Q: The target is a CopG family ribbon-helix-helix protein from unclassified Okeania.

Target: MVISTTATAQKPKKNHILSIRLYKDDKKRIFELAKHYRISASEFLIRAALNKPLPNSPLITPEVKQAIEELTIETYKIMASAKELLSADATNSLLSELQDLAHKLNKLGCYLYGENGFSN

Starting binder: GENKKNKKKLEEFIKRIIDILIAAAAILAIAYPENGDKKNEKIIRELARIRRKLAKHSKDPRWRRTAKKFSKIILKAN

Structure prediction before any mutation:
């Protein structure tokens, strides 16, 4: 059985006004931040005041994703070269730390692209 | 001998690792700038910890640059 949720969905209108005064430099910074996240200044202020998450930045682009992937690949290349060219005694802690680095770079990529809100 | 050759190779790897960490800090500064995005705070701290461990393998003066970049990012995240 499917119960229609569209009839129960509350889509409240933003029909209340809050007026504020701002120093010139504060206003400039707020507008720059809102532009960075590609939302209105009012939406930015609402999210900031209520501790709501900001949207995924539009500056997270395929180029940024590729850069993270290239850093991860380069880390693995260094690990492989170090394993071949250095003695095991000289490299054991280095290889472990590089593995951690590669893992965290992959995790960064997942946060930027794999958890942007569509998969729940 | 072999220790001197291994030390030179290690220094070359360290330079590439430093470049990776500088680039990662630049990405973090762009992607999660000044609002204390708590989703990334853990990743930032973990990368800073790894940077400190890696820095123990050499005395490369560029490690100071990585330390400054990660400190700046951590201050913005707080």
């Amino acid at each position: 059985m499917v119960i229609s949720t569209t009839a129960t969905a509350q889509k409240p209108k933003k029909n209340h006004i809050l007026s504020i005064r701002l120093y010139k430099d504060d206003k400039k910074r707020i507008f720059e931040l809102a532009k960075h996240y590609r939302i209105s200044a009012s939406e930015f202020l609402i999210r900031a005041a209520l501790n709501k998450p900001l949207p995924n930045s539009p500056l997270i682009t395929p180029e940024v994703k590729q850069a993270i992937e290239e850093l991860t690949i380069e880390t693995y290349k260094i690990m492989a070269s170090a394993k071949e060219l250095l003695s095991a005694d000289a490299t054991n802690s280095l290889l472990s730390e590089l593995q951690d680095l590669a893992h965290k770079l992959n995790k960064l990529g997942c946060y930027l692209y794999g958890e942007n809100g569509f998969s729940n | 001998g072999e220790n001197k050759k291994n030390k030179k190779k290690l220094e070359e790897f360290i330079k590439r690792i430093i470049d990776i960490l500088i680039a990662a800090a630049a990405i973090l500064a762009i992607a999660y700038p000044e609002n204390g995005d708590k989703k990334n705070e853990k990743i930032i701290r973990e990368l800073a910890r790894i940077r400190r461990k890696l820095a123990k393998h050499s005395k490369d003066p560029r490690w100071r640059r990585t330390a400054k970049k990660f400190s700046k990012i951590i201050l913005k995240a707080n």

A: All structures and binding outcomes here come from computation, not measurement.

Q: The first round mutates the binder with I20->F + I27->Y. I20 packs against target L71, E74 and T75, and I27 against A67 and I68. Is an improvement predicted?

A: No, a large step backward, with no reliable binding pose. Two aromatic rings may crowd this helical contact.

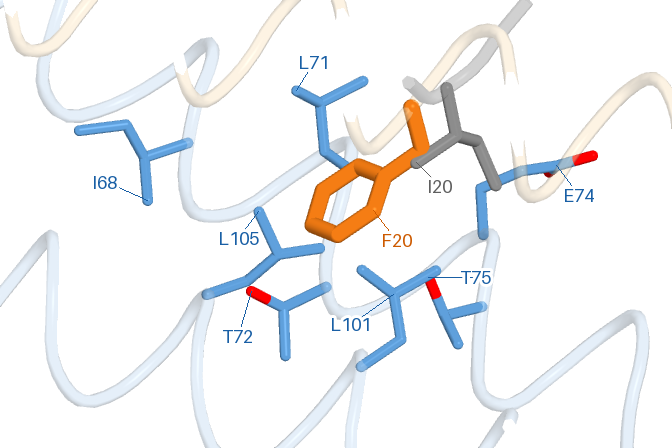
I20->F beside target L71, E74 and T75, with the old side chain gray, the new orange and the target's residues blue. Throughout, dashed lines are the polar contacts of just the one model drawn; only those that persist from model to model count as bonds in the text.

Q: A24 grazes target L71 and L105, and E46 lies against K104. Is modelled complex formation favoured by A24->I + E46->Q?

A: Strongly disfavoured, with no settled placement. Position 24 may lack room, or the glutamate's charge may matter beside lysine.

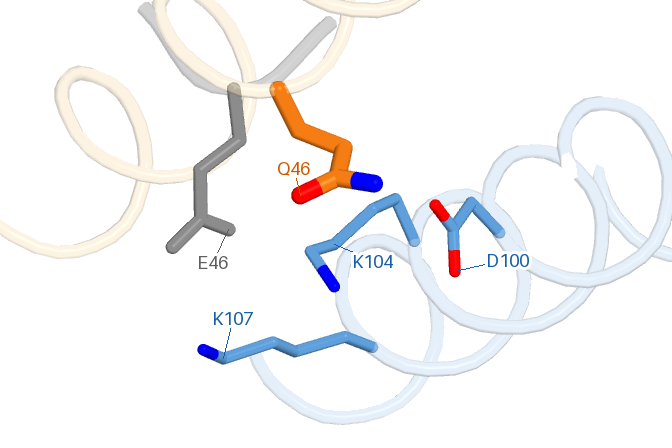
E46->Q near target D100, K104 and K107.

Q: Loop residues E34 and N35 make no steady target contact. How would E34->I + N35->D fare?

A: Likely on par with the parent sequence, which stays. I34 meets target P58 and L59, and D35 brushes Y111, apparently adding little.

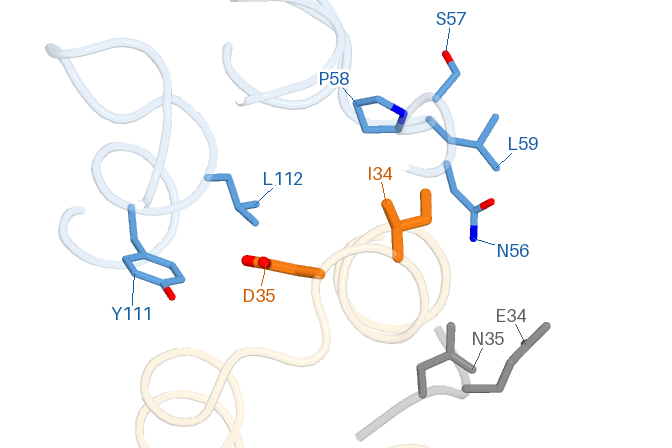
E34->I + N35->D near target P58, L59 and Y111.

Q: F13 contacts target I78, S81, A82 and L86, E46 touches K104, and K53 touches E97. Is F13->L + E46->Q + K53->Q predicted to help?

A: No, it falls far behind, without a dependable pose. Leucine may underfill the ring's space, though two charges also disappear.

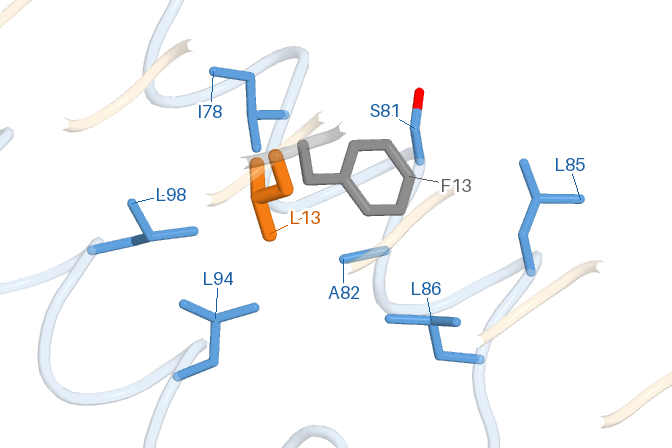
F13->L among target I78, S81, A82 and L86.

Q: I30 skims target L59, while E46 rests on K104. Does the model favour I30->W + E46->R?

A: It strongly disfavours them and finds no clear arrangement. Target K104 and K107 could repel arginine, and tryptophan adds considerable bulk.

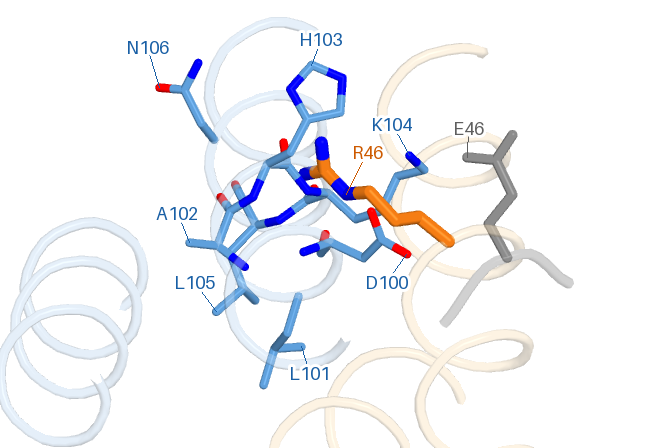
E46->R near target D100 and K104.

Q: How would N6->D + E34->D do? N6 lightly touches target L85, L86 and S87; E34 has no regular partner.

A: Likely worse than the parent sequence. D6 packs against target L86 and hydrogen-bonds to S87, and D34 grazes N56. These contacts don't explain the decline.

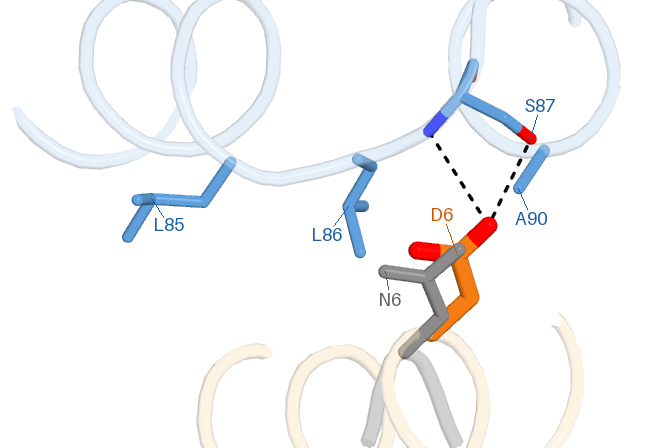
N6->D beside target L86 and S87.

Q: L10 brushes target L86 and L94, I27 contacts A67 and I68, and K53 meets E97. Is L10->R + I27->M + K53->N a predicted improvement?

A: No, a major setback, leaving the pose uncertain. Arginine's charge among leucines is one plausible cause.

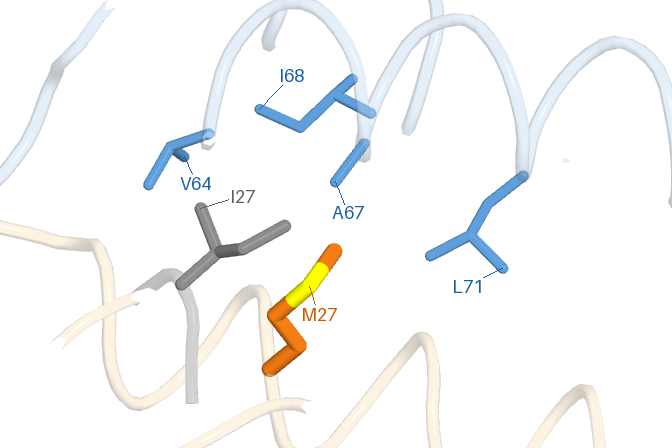
I27->M near target V64, A67 and I68.

Q: I20 sits against target L71, E74 and T75, and L47 against K104. Is computed binding favoured by I20->K + L47->A?

A: Heavily disfavoured, with no credible placement. Lysine may bury a charge, while alanine removes nonpolar surface.

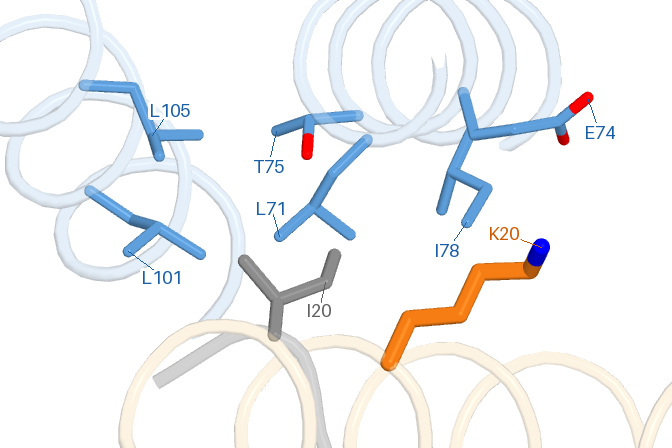
I20->K beside target L71, E74 and T75.

Q: N6 skims target L85 to S87, I43 contacts L108 and Y111, and L54 contacts E97 and L98. What is expected of N6->E + I43->A + L54->Q?

A: Much worse than the parent sequence, with no stable pose emerging. Giving up two hydrophobic side chains probably weakens the second helix's contact.

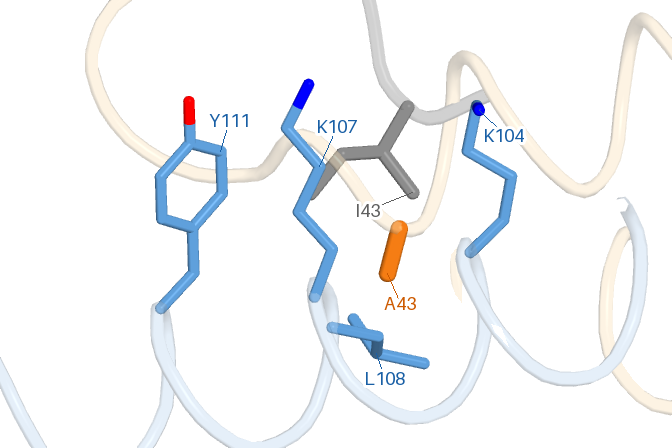
I43->A near target L108 and Y111.

Q: I30 grazes target L59; H57 touches S93 and L94 and hydrogen-bonds to E97. Does I30->V + H57->Y improve the prediction?

A: No, it drops sharply, and placement becomes unreliable. Valine is a mild change, so disturbing the histidine's hydrogen bond seems the likelier cause.

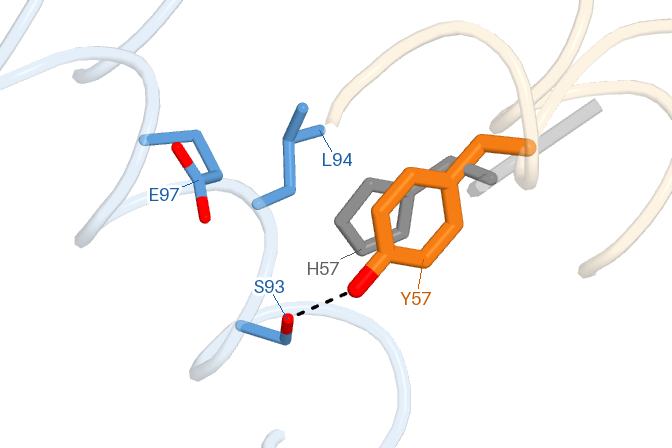
H57->Y beside target S93, L94 and E97.

Q: Does the model favour L10->W + E34->Y + H57->Y? L10 brushes target L86 and L94, E34 is unengaged, and H57 bonds to E97.

A: It strongly disfavours them, offering no firm pose. Suspicion again falls on tyrosine at 57, although nothing isolates it.

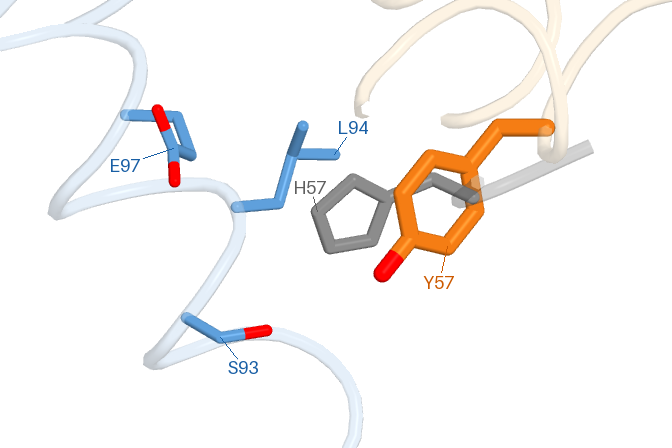
H57->Y near target S93, L94 and E97.

Q: L28 packs against target L108, and N35 has no steady partner. How would L28->Y + N35->D fare?

A: Likely far worse, with no convincing complex. N35->D appeared earlier in a neutral pair, which points toward tyrosine fitting poorly at 28.

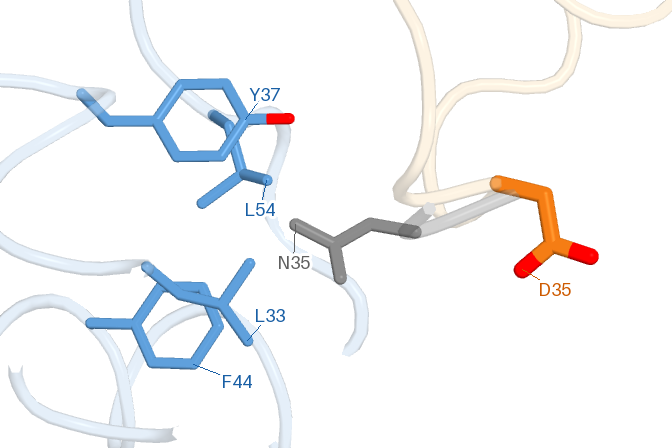
N35->D overlaid on the parent pose, with target L33, Y37, F44 and L54.

Q: K9 contacts target L85, L10 grazes L86 and L94, and K53 meets E97. Is K9->A + L10->F + K53->A predicted to do better?

A: No, much worse, and the pose is unresolved. The alanines may sacrifice packing, or the ring may not fit.

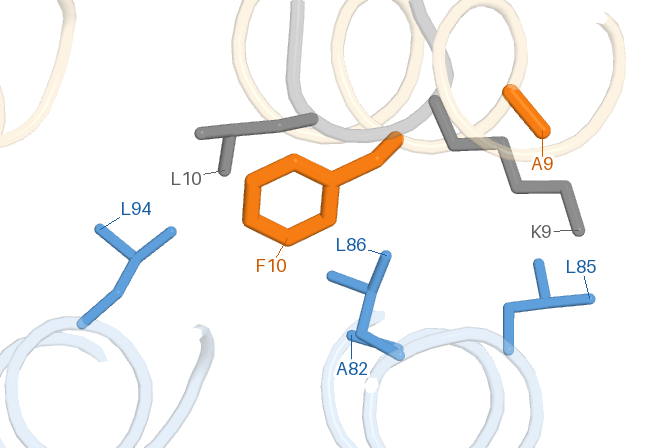
K9->A + L10->F near target L85, L86 and L94.

Q: K9 contacts target L85, L10 grazes L86 and L94, and K39 brushes Y111. Is modelled binding favoured by K9->I + L10->M + K39->E?

A: Favoured, and this becomes the parent sequence. I9 covers target L85 and L86, M10 packs against L94, and E39 against Y111. Nonpolar, nonaromatic chains seem to suit these leucines, but the three mutations share the credit.

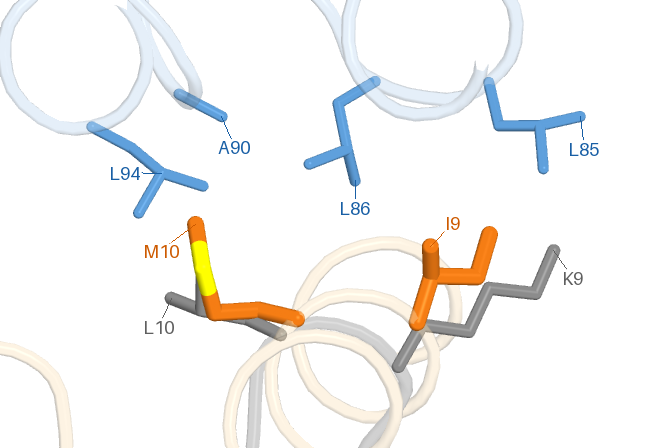
K9->I + L10->M beside target L85, L86 and L94.

Q: A24 skims target L71 and L105, N40 contacts Y111, and I50 contacts D100, L101 and K104. How would A24->E + N40->L + I50->L do?

A: Likely far worse than the parent sequence. The binder shifts: E24 touches target L71 and hydrogen-bonds to T72, L40 meets L108, and L50 moves to L94, E97 and L98. Binder I9 loses target L86, and M10 trades L94 for A82. Accommodating glutamate may force this rearrangement.

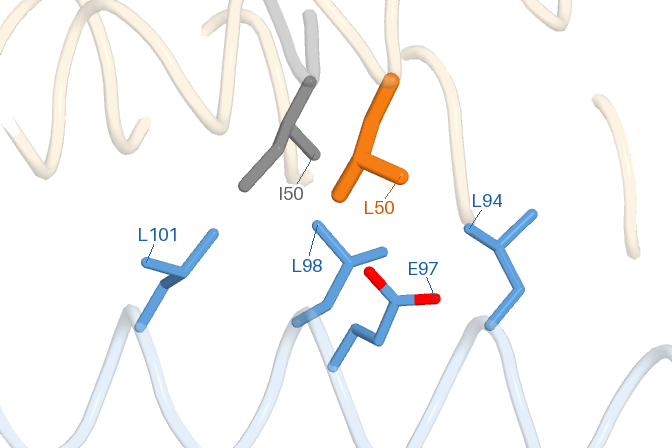
I50->L near target L94, E97, L98 and L101.

Q: A31 contacts target L112, E34 now forms a salt bridge with R47, and N78 makes a backbone hydrogen bond to K11. Is A31->Q + E34->D + N78->I a predicted improvement?

A: No, a steep decline, with no trustworthy pose. Glutamine may crowd target L112, and the shorter aspartate may miss the arginine.

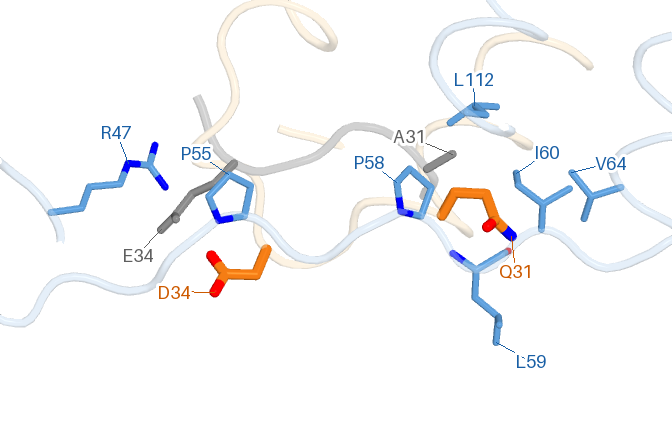
A31->Q + E34->D near target R47 and L112.

Q: N40 rests on target Y111, and L47 on K104. Is computed complex formation favoured by N40->L + L47->F?

A: Favoured, giving a new parent sequence. L40 keeps target Y111, while F47 spans L101, K104, L105 and L108. Binder E46 gains a salt bridge to target K107, and I27 trades A67 for V64. The ring plausibly fills space that leucine leaves open, though it is never tried alone.

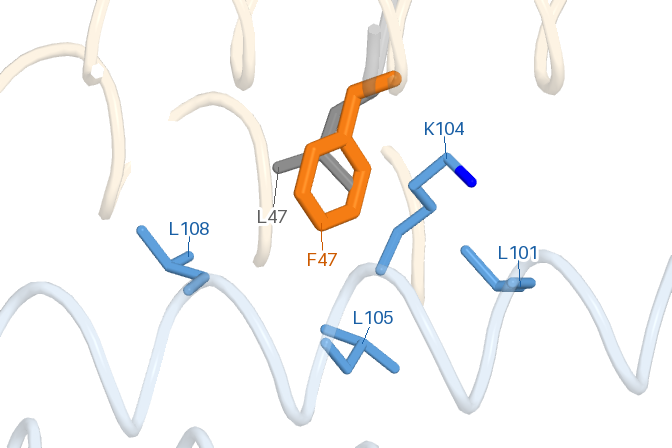
L47->F among target L101, K104, L105 and L108.

Q: F13 contacts target I78, S81, A82 and L86. D37 and L40 both touch Y111, D37 also through a hydrogen bond. How would F13->G + D37->M + L40->I fare?

A: Likely far worse, with no well-defined pose. Glycine removes the ring and can loosen a helix, while methionine gives up aspartate's hydrogen bonding.

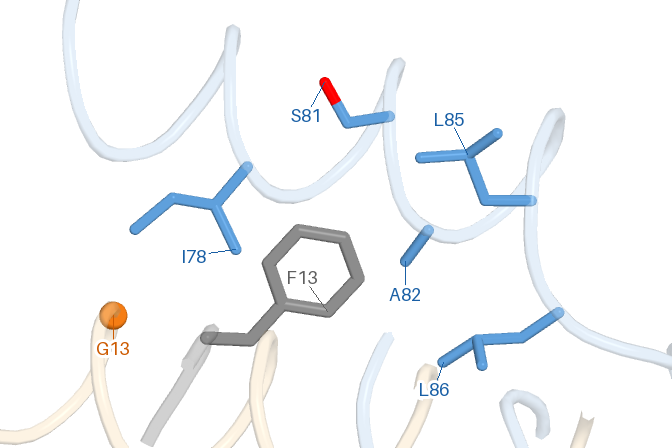
F13->G near target I78, S81, A82 and L86.

Q: Which design is best overall?

A: The one carrying K9->I + L10->M + K39->E + N40->L + L47->F. It is predicted to bind better than the start, with a confidently modelled interface.

Final binder: GENKKNKKIMEEFIKRIIDILIAAAAILAIAYPENGDKELEKIIREFARIRRKLAKHSKDPRWRRTAKKFSKIILKAN

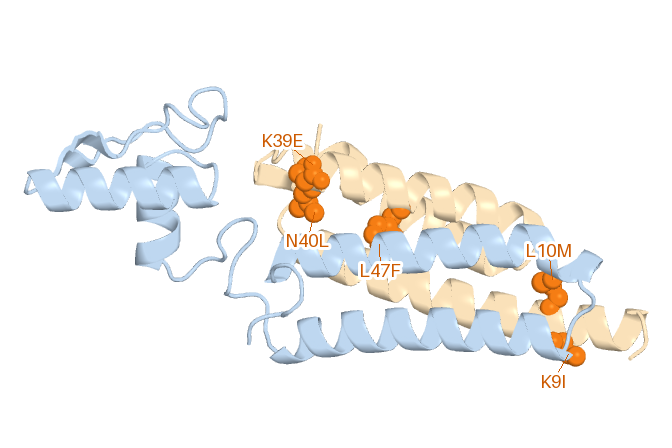
The final complex, with the target pale blue, the binder pale orange and the changed side chains as orange spheres.

Q: What does this target want from a binder?

A: The predictions favour two helices presenting fitted hydrophobic side chains. On the first, binder I9 and M10 cover target L85, L86 and L94, and aromatic F13 lies over I78 and A82. Aliphatic I20, I27 and L28 meet target L71, I68 and L108, respectively. On the second, aromatic F47 sits among target L101, L105 and L108, supported by binder I43 and I50, while L40 rests on target Y111.

The favoured polar pairings are binder R16 with target E74, D37 with Y111, E46 with K107, and H57 with E97.

The predictions discourage rings at binder positions 10, 20, 27 and 28, tyrosine at 57, and larger residues at 24 and 31. They also discourage shrinking 13, 43 or 47, placing positive charge at 10 or 20, and losing the acid at 46. Because every round combines mutations, each preference remains an inference.